Researcher: The target is a mannose-6-phosphate isomerase-like protein (cupin superfamily) from Enterobacterales: MNTGSLAKIALELPEVWQSLILGKVGGANIKLIKMGGPGIPDESHADFDELLVVIEGEMALIVDGQAVILKAGDFYLIPKGASHRVPPGSHGTLLLIDRA

The starting antibody Fv, numbered sequentially along each chain, is: VH: QVQLVQSGAEVKKPGASVKVSCKASGYTFTDYDMHWVRQAPGQGLEWMGTIVRSNGNANYAQKFQGRVSMTRDTSTSTVYMELSSLRYEDTAVYYCARFGNEYRDPDTGQIIIDPEYWGQGTLVTVSS VL: QSVLTQPASVSGSPGQSITISCTGTSSDDVYFLDMSWYQQHPGKAPKLMIYEVSKRPSGVSSRFSGSKSGNTASLTISGLQAEDEADYYCFSYTVKYGSVFGGGTKLTVL

Structure prediction before any mutation:
Amino acid sequence: MNTGSLAKIALELPEVWQSLILGKVGGANIKLIKMGGPGIPDESHADFDELLVVIEGEMALIVDGQAVILKAGDFYLIPKGASHRVPPGSHGTLLLIDRA
Amino acid sequence: QVQLVQSGAEVKKPGASVKVSCKASGYTFTDYDMHWVRQAPGQGLEWMGTIVRSNGNANYAQKFQGRVSMTRDTSTSTVYMELSSLRYEDTAVYYCARFGNEYRDPDTGQIIIDPEYWGQGTLVTVSS
Amino acid sequence: QSVLTQPASVSGSPGQSITISCTGTSSDDVYFLDMSWYQQHPGKAPKLMIYEVSKRPSGVSSRFSGSKSGNTASLTISGLQAEDEADYYCFSYTVKYGSVFGGGTKLTVL
């Protein structure tokens, strides 16, 4: 049986913002990330959308110049081509779904 | 060499409109947002809005919503800011700016730090 | 009135250190993520001194440092020099109000 606590697994990850692939569903990667530290520089993905789901804690996010705060249970679907970055101050557990 | 060159000073009457241009060169125009910031004489900096790199749409400060329009022309690498229904308090220097960015190069994985550039400013005077 | 509050003025003598504060209001919809600091001399466009709370762009003196504690960011200028006399603005993104400059602080070097 493939089951586990996302928050507990994320706490044991060695590095913030380094993804662990939990698995693939229909060509999408399911990734787990421990949030924290200085954040993530600006990125965009021309070819795919990216779903962010905050499992625990709080994520600060700037998408196309607009600031958003995601709390536990919140999601943000970043459309392909949109610029996004994570400023310092995020913490907790993030589930990320994107394309392989 | 990155440059942002703005159109010249304008004198307008109350109730008129003004359109300021900002021509960009020295970089890939659509890779960066463009901001408009103004400064009334003796006053602080005021963010007016941003033209978003990904789609060319604009986000406006609430204060200017309904009176401002920001557009870009990718064929000439030029952004425009139009402010309508001008009032005396709209007298200001208007700047375009390409804010700095720290991003990951998708090809190499390197973190790239892009500097910030400002236009020279355009004085708009609203006078009877 | 800006949602980012700065003192109207600060002063210091050459060689001293000074700190300029930038404090956000207590609204749940206001969040200070990516604090930047700008220097502006009279008649000139602003110059970015600090981004992402504490980072310096290339060409900015290490005498300029930034920090954040809770809802307050700080710009510290050590070894104060006459050319540091200028206006200083904080800048950040907010959830409710978009991008915002602080009201500005005039630094006088005595």

Modeller: All structures and binding outcomes here are computed predictions, not measurements.

Researcher: What does VH p.Val52Arg + VH p.Ile111Tyr do?

Modeller: It gives a large predicted loss. VH Val52 in CDR-H2 rests against target Asp64, and VH Ile111 in CDR-H3 against target Pro41. With both enlarged, no reliable complex emerges. Crowding is plausible, but either edit could be responsible.

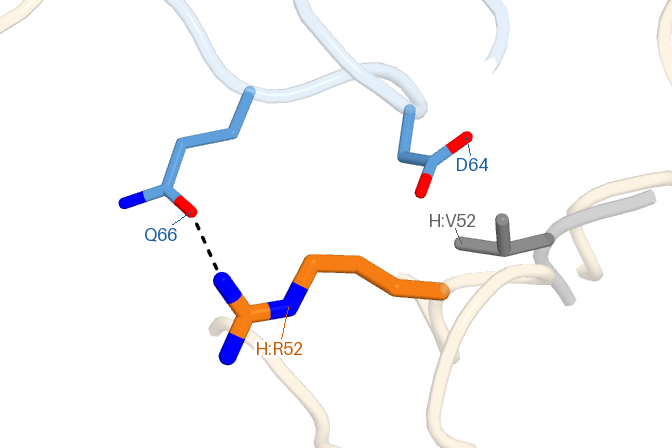
VH p.Val52Arg beside target Asp64 and Gln66, with the old side chain gray, the new one orange and target residues blue. In every panel, a dashed line is a polar contact in that particular model; the description keeps to bonds found in a majority of the models.

Researcher: And VH p.Arg53Gly, in CDR-H2?

Modeller: The design is far less likely to bind, by the model. VH Arg53 forms a salt bridge with target Asp42 and a hydrogen bond with target Ser83. Glycine offers neither, and the binder's placement becomes uncertain, suggesting that this arginine is an anchor.

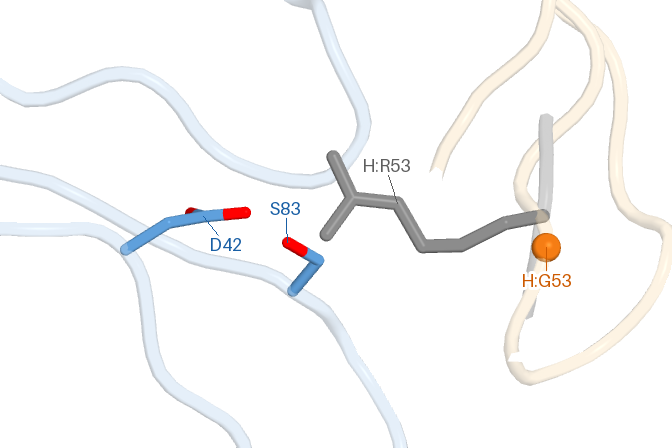
VH p.Arg53Gly with target Asp42 and Ser83.

Researcher: What about VL p.Asp34Arg, in CDR-L1?

Modeller: Computed binding goes down sharply. VL Asp34 pairs with target Arg85, so the edit puts a positive charge where a negative one meets its partner. Repulsion probably explains why no convincing pose remains. The starting sequence is still the working design.

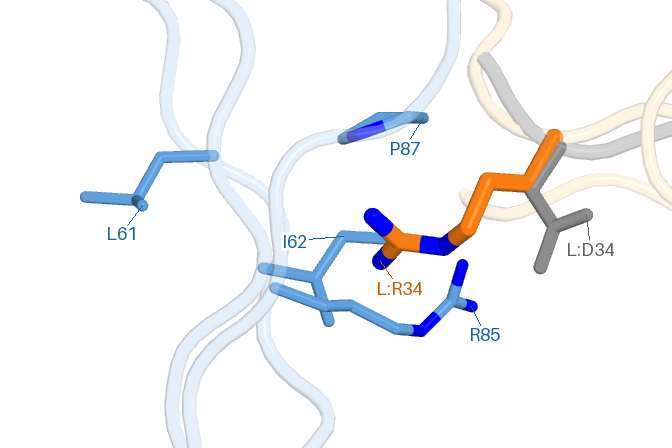
VL p.Asp34Arg laid onto the earlier design's pose, with target Leu61, Ile62, Arg85 and Pro87.

Researcher: How does VH p.Gly100Ala + VL p.Val53Tyr fare?

Modeller: It brings a large predicted gain and becomes the working design. In CDR-L2, VL Tyr53 reaches target Pro88, where valine makes no lasting contact, and aromatic rings pack well on proline. VL Tyr31 also gains a hydrogen bond to target Lys71. VH position 100 has no stable contact either way, but alanine might stiffen CDR-H3, so the credit cannot be divided.

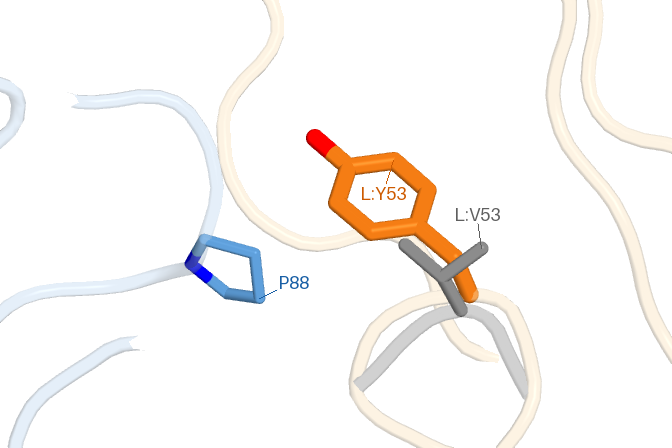
VL p.Val53Tyr with target Pro88.

Researcher: What happens with VH p.Asn101Arg, in CDR-H3?

Modeller: The modelled interaction gets stronger, and the edit is kept. In the working design, VH Asn101 only packs against target Asp42. Arginine retains that packing and adds a salt bridge, so a second positive partner for this acid is the likely benefit.

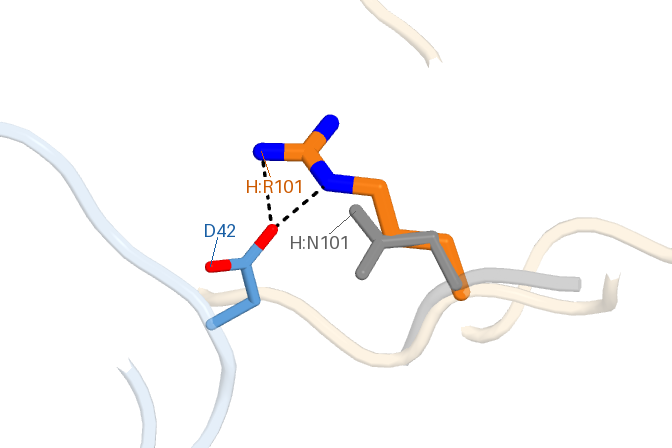
VH p.Asn101Arg with target Asp42.

Researcher: And VH p.Tyr32His + VL p.Leu33Met + VL p.Val95Thr?

Modeller: The combination is predicted to be beneficial, and all three join the working design. Flexible VL Met33 keeps leucine's contacts with target Ala60, Ala67, Ile69 and Pro87, trading Leu61 for Ile62 on that hydrophobic patch. VL Thr95 covers target Ala67 and Val68 as valine does, and neither residue at VH 32 holds a contact.

Nearby, VL Tyr93 gains a hydrogen bond to target Arg85 while VL Glu52 loses its salt bridge there, and VH Arg101 stops packing on target Asp42. These mixed changes single out no edit.

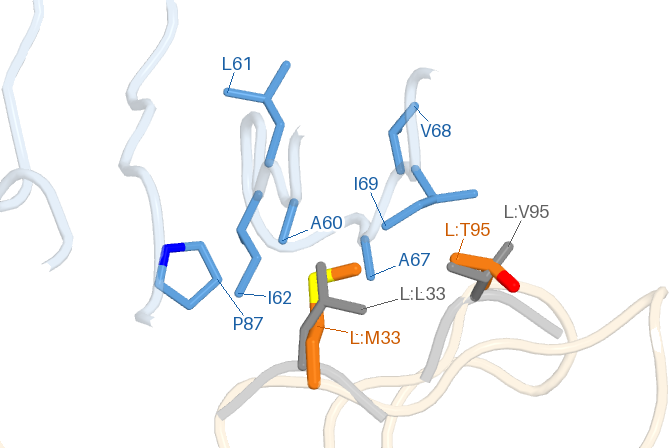
VL p.Leu33Met + VL p.Val95Thr with target Ala60, Leu61, Ile62, Ala67, Val68, Ile69 and Pro87.

Researcher: What comes of VH p.Arg53Thr + VH p.Asn55Pro + VL p.Tyr53Trp?

Modeller: The modelled interaction gets much weaker. None of the new residues holds onto the target. The VH Arg53 bonds to target Asp42 and Ser83 disappear, as do the faint touch of VH Asn55 on target Asp64 and the packing of VL Tyr53 on target Pro88. VH Ser54 and VH Arg101 also lose their bonds to target Asp64 and Asp42, respectively. Given the glycine result, removing VH Arg53 may be enough to explain this.

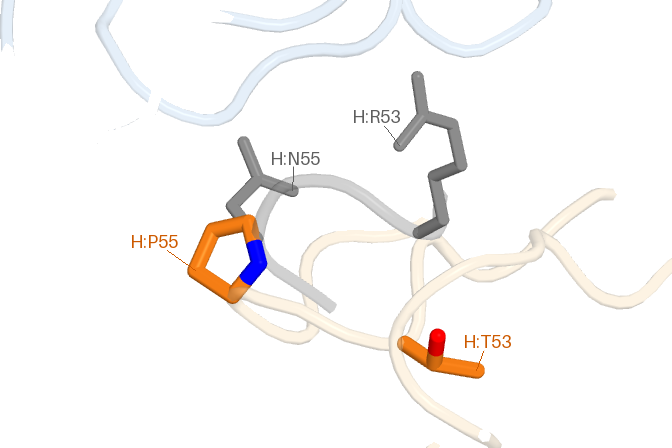
VH p.Arg53Thr + VH p.Asn55Pro, with the old binder laid onto the new pose and no target residue near enough to draw.

Researcher: How about VH p.Asn55Arg + VH p.Glu102Lys + VL p.Tyr31Asp?

Modeller: That is predicted to be neutral, so the working design stands. VH Arg55 only grazes target Asp64, like asparagine. VH Lys102 adds packing on target Pro41 and keeps the hydrogen bond to target Asp42, which joins two backbones and so can survive a charge reversal. VL Asp31 stays on target Ile69 but leaves Lys71. These positions look tolerant, though gains and losses could be cancelling.

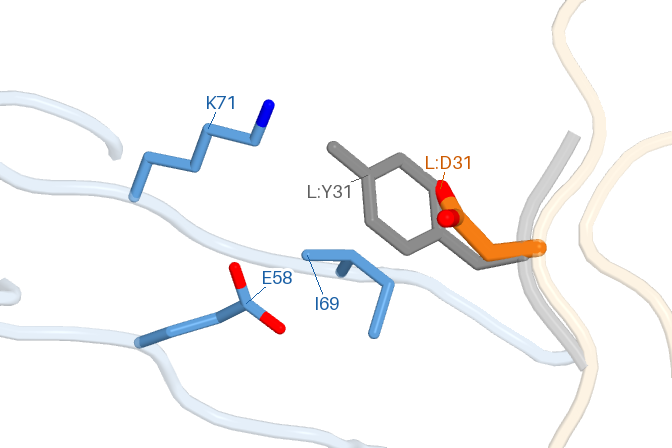
VL p.Tyr31Asp with target Glu58, Ile69 and Lys71.

Researcher: What does the model make of VH p.Tyr103Gly + VL p.Tyr93Pro?

Modeller: Computed binding falls steeply. VH Tyr103 lies against target Asp42, which glycine merely brushes. In CDR-L3, VL Pro93 still meets target Ile62 but cannot donate tyrosine's hydrogen bond to Arg85. Both edits remove a ring and change backbone flexibility, so either could be costly.

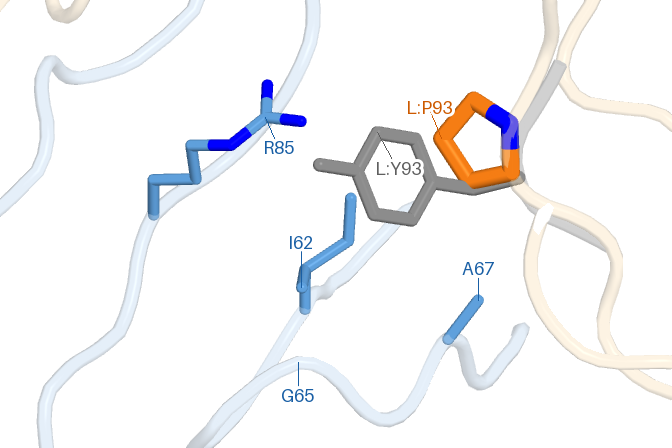
VL p.Tyr93Pro with target Ile62, Gly65, Ala67 and Arg85.

Researcher: And VH p.Val52Asn + VH p.Arg101Gly + VL p.Tyr93Arg?

Modeller: Together they are predicted to be strongly deleterious. VH Asn52 adds a hydrogen bond to the backbone of target Asp64, but VH Gly101 gives up the salt bridge to target Asp42. VL Arg93 still packs on target Ile62, yet sets a like charge beside Arg85 in place of a hydrogen bond. The two electrostatic penalties probably outweigh the new bond.

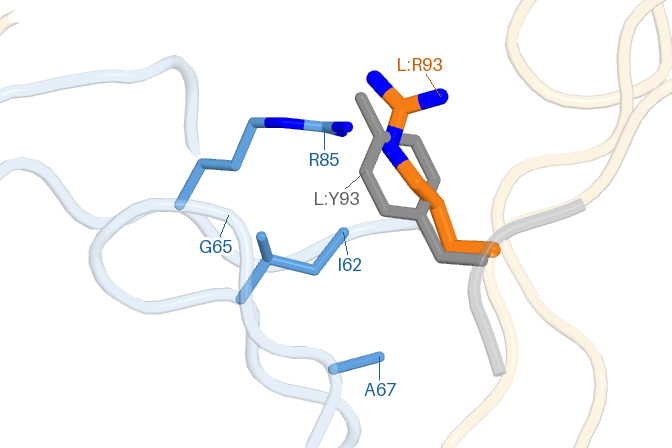
VL p.Tyr93Arg with target Ile62, Gly65, Ala67 and Arg85.

Researcher: What follows from VH p.Val52His + VH p.Ser54His + VH p.Asn55Tyr?

Modeller: A large predicted loss follows, despite new contacts. VH His52 hydrogen-bonds to the backbone of target Asp64, and VH Tyr55 to that of target Lys80, while VH His54 and VH Tyr55 lean on target Gly81. However, the hydrogen bonds from VH Ser54 and VH Asn59 to target Asp64 vanish. Three rings may be too bulky for CDR-H2 to keep its fit.

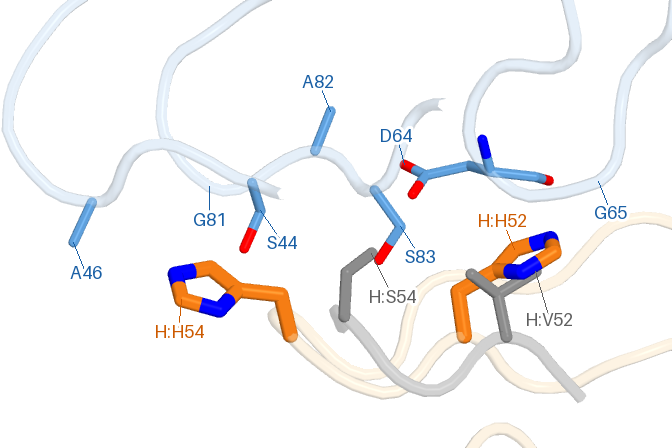
VH p.Ser54His + VH p.Val52His with target residues including Asp64, Gly65, Gly81 and Ser83.

Researcher: What about VL p.Tyr31Arg alone?

Modeller: Computed binding is essentially unchanged, and tyrosine stays. Arginine exchanges the contacts with target Lys71 for a salt bridge to target Glu58, apparently an even trade. Like tyrosine and aspartate, it packs on target Ile69.

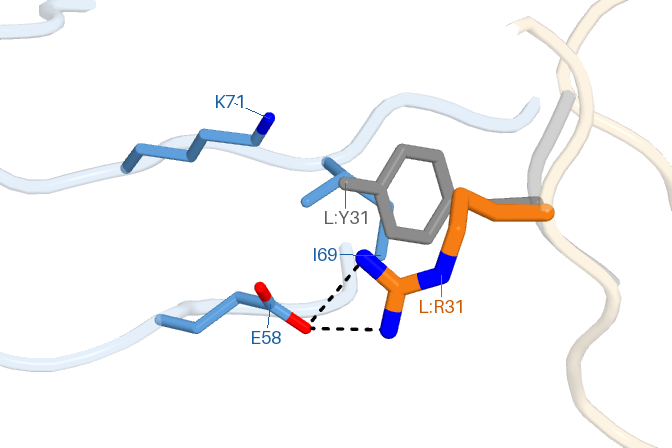
VL p.Tyr31Arg with target Glu58, Ile69 and Lys71.

Researcher: How does VH p.Asn59Gln + VL p.Thr95Asn compare?

Modeller: It is less likely to bind than the working design, by the model. The longer VH Gln59 keeps the hydrogen bond to the backbone of target Asp64, but packs on Gly65 and loses asparagine's hydrogen bond and packing with Gln66. VL Asn95 makes a backbone hydrogen bond with target Gln66 while abandoning Ala67 and Val68. Side-chain length and branching may both matter here.

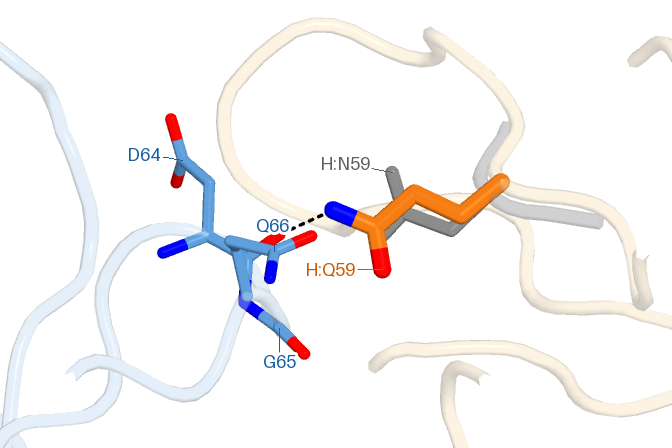
VH p.Asn59Gln with target Asp64, Gly65 and Gln66.

Researcher: And VL p.Asp34Lys?

Modeller: The modelled interaction becomes far weaker. VL Asp34 pairs with target Arg85 and sits against Pro87, whereas lysine leaves no trustworthy pose. Arginine behaves the same way, which supports charge repulsion as the cause.

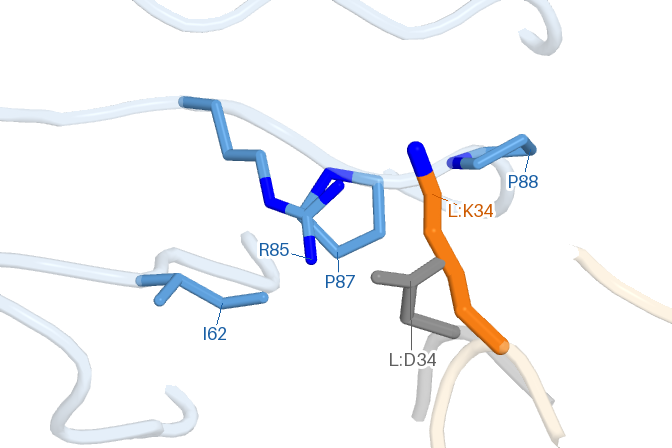
VL p.Asp34Lys with target Ile62, Arg85, Pro87 and Pro88.

Researcher: What is the effect of VL p.Met33Trp + VL p.Tyr93Met + VL p.Thr94Leu?

Modeller: The design is much less likely to bind, by the model. VL Trp33 leaves methionine's hydrophobic patch for target Pro88 and Gly89. VL Leu94 takes over part of it, covering target Ile62, Ala67 and Pro87, where threonine only skims Ala67. VL Met93 lies on target Gly65 without tyrosine's Ile62 and Arg85 contacts, and VL Tyr53 loses target Pro88. The extra bulk seems to shift the light chain.

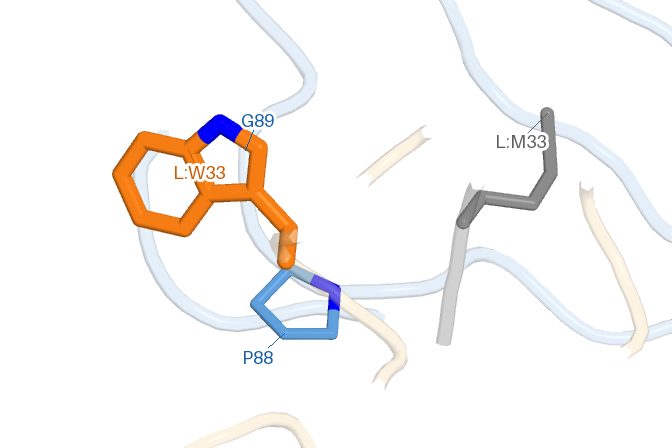
VL p.Met33Trp with target Pro88 and Gly89, the old binder laid onto the new pose.

Researcher: How about VH p.Ser54Ala + VL p.Tyr31Phe?

Modeller: Computed binding goes down. Each edit removes a hydroxyl: VH Ala54 cannot hydrogen-bond to target Asp64, and VL Phe31 keeps target Ile69 but loses Lys71. Since other VL 31 variants give up that lysine with no net cost, the serine is the likelier cause, though it is not isolated.

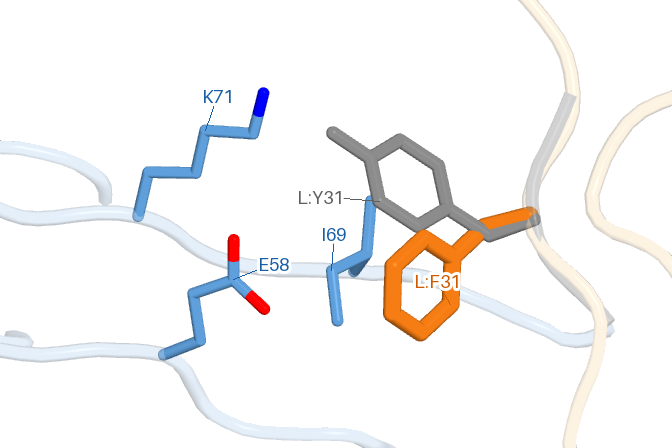
VL p.Tyr31Phe with target Glu58, Ile69 and Lys71.

Researcher: And VL p.Asp34Ala + VL p.Tyr53Val + VL p.Tyr93Glu?

Modeller: These are predicted to be deleterious. VL Ala34 drops the salt bridge to target Arg85, and VL Val53 falls short of target Pro88. VL Glu93 keeps the packing on target Ile62 and forms its own salt bridge with Arg85, as does VL Glu52. Those replacement acids may soften the loss, but they do not rescue the combination.

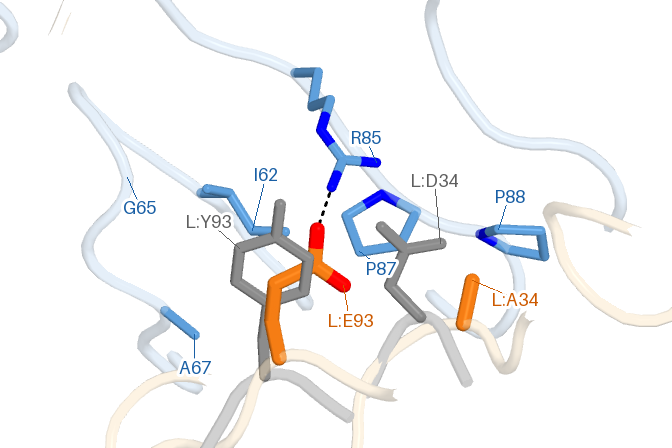
VL p.Tyr93Glu + VL p.Asp34Ala with target Ile62, Gly65, Ala67, Arg85, Pro87 and Pro88.

Researcher: Which design comes out best overall?

Modeller: It carries VH p.Tyr32His + VH p.Gly100Ala + VH p.Asn101Arg + VL p.Leu33Met + VL p.Val53Tyr + VL p.Val95Thr. Its interface is confidently modelled, and it is predicted to be far more likely to bind than the start.

Its sequence is: VH: QVQLVQSGAEVKKPGASVKVSCKASGYTFTDHDMHWVRQAPGQGLEWMGTIVRSNGNANYAQKFQGRVSMTRDTSTSTVYMELSSLRYEDTAVYYCARFAREYRDPDTGQIIIDPEYWGQGTLVTVSS VL: QSVLTQPASVSGSPGQSITISCTGTSSDDVYFMDMSWYQQHPGKAPKLMIYEYSKRPSGVSSRFSGSKSGNTASLTISGLQAEDEADYYCFSYTTKYGSVFGGGTKLTVL

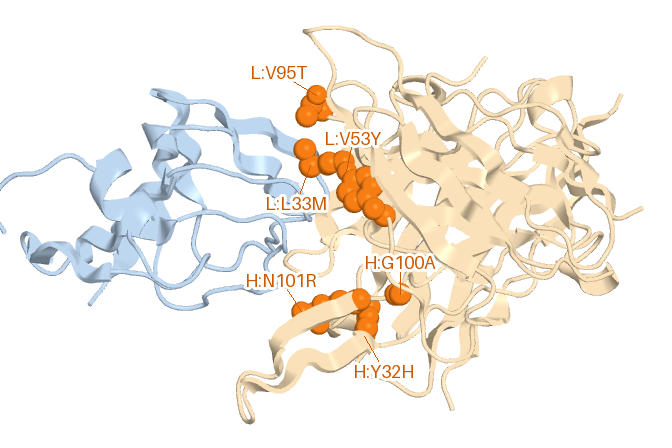
The whole final complex, with the target pale blue, the binder pale orange and side chains that differ from the start as orange spheres.

Researcher: What does this target want from a binder?

Modeller: The predictions favor matched charges at two sites, on the evidence of single edits. Target Asp42 suits arginines at VH 53 and VH 101, while target Arg85 suits aspartate at VL 34.

Evidence for the rest comes mostly from combined edits. Around target Asp64 and Gln66, the predictions favor compact residues: VH Val52 for packing, and VH Ser54 and VH Asn59 for hydrogen bonds. The hydrophobic surface around target Ile62, Ala67 and Val68 suits VL Met33 and a branched residue at VL 95. Tyrosines fit at VL 53 against target Pro88, VL 93 between target Ile62 and Arg85, and VH 103 against target Asp42. VL 31 accepts varied chemistry, and the contact from VH 102 relies on its backbone.

The predictions argue against positive charge near target Arg85, removing either arginine from target Asp42, and crowding CDR-H2 or the hydrophobic patch with bulky rings, even when those make new contacts.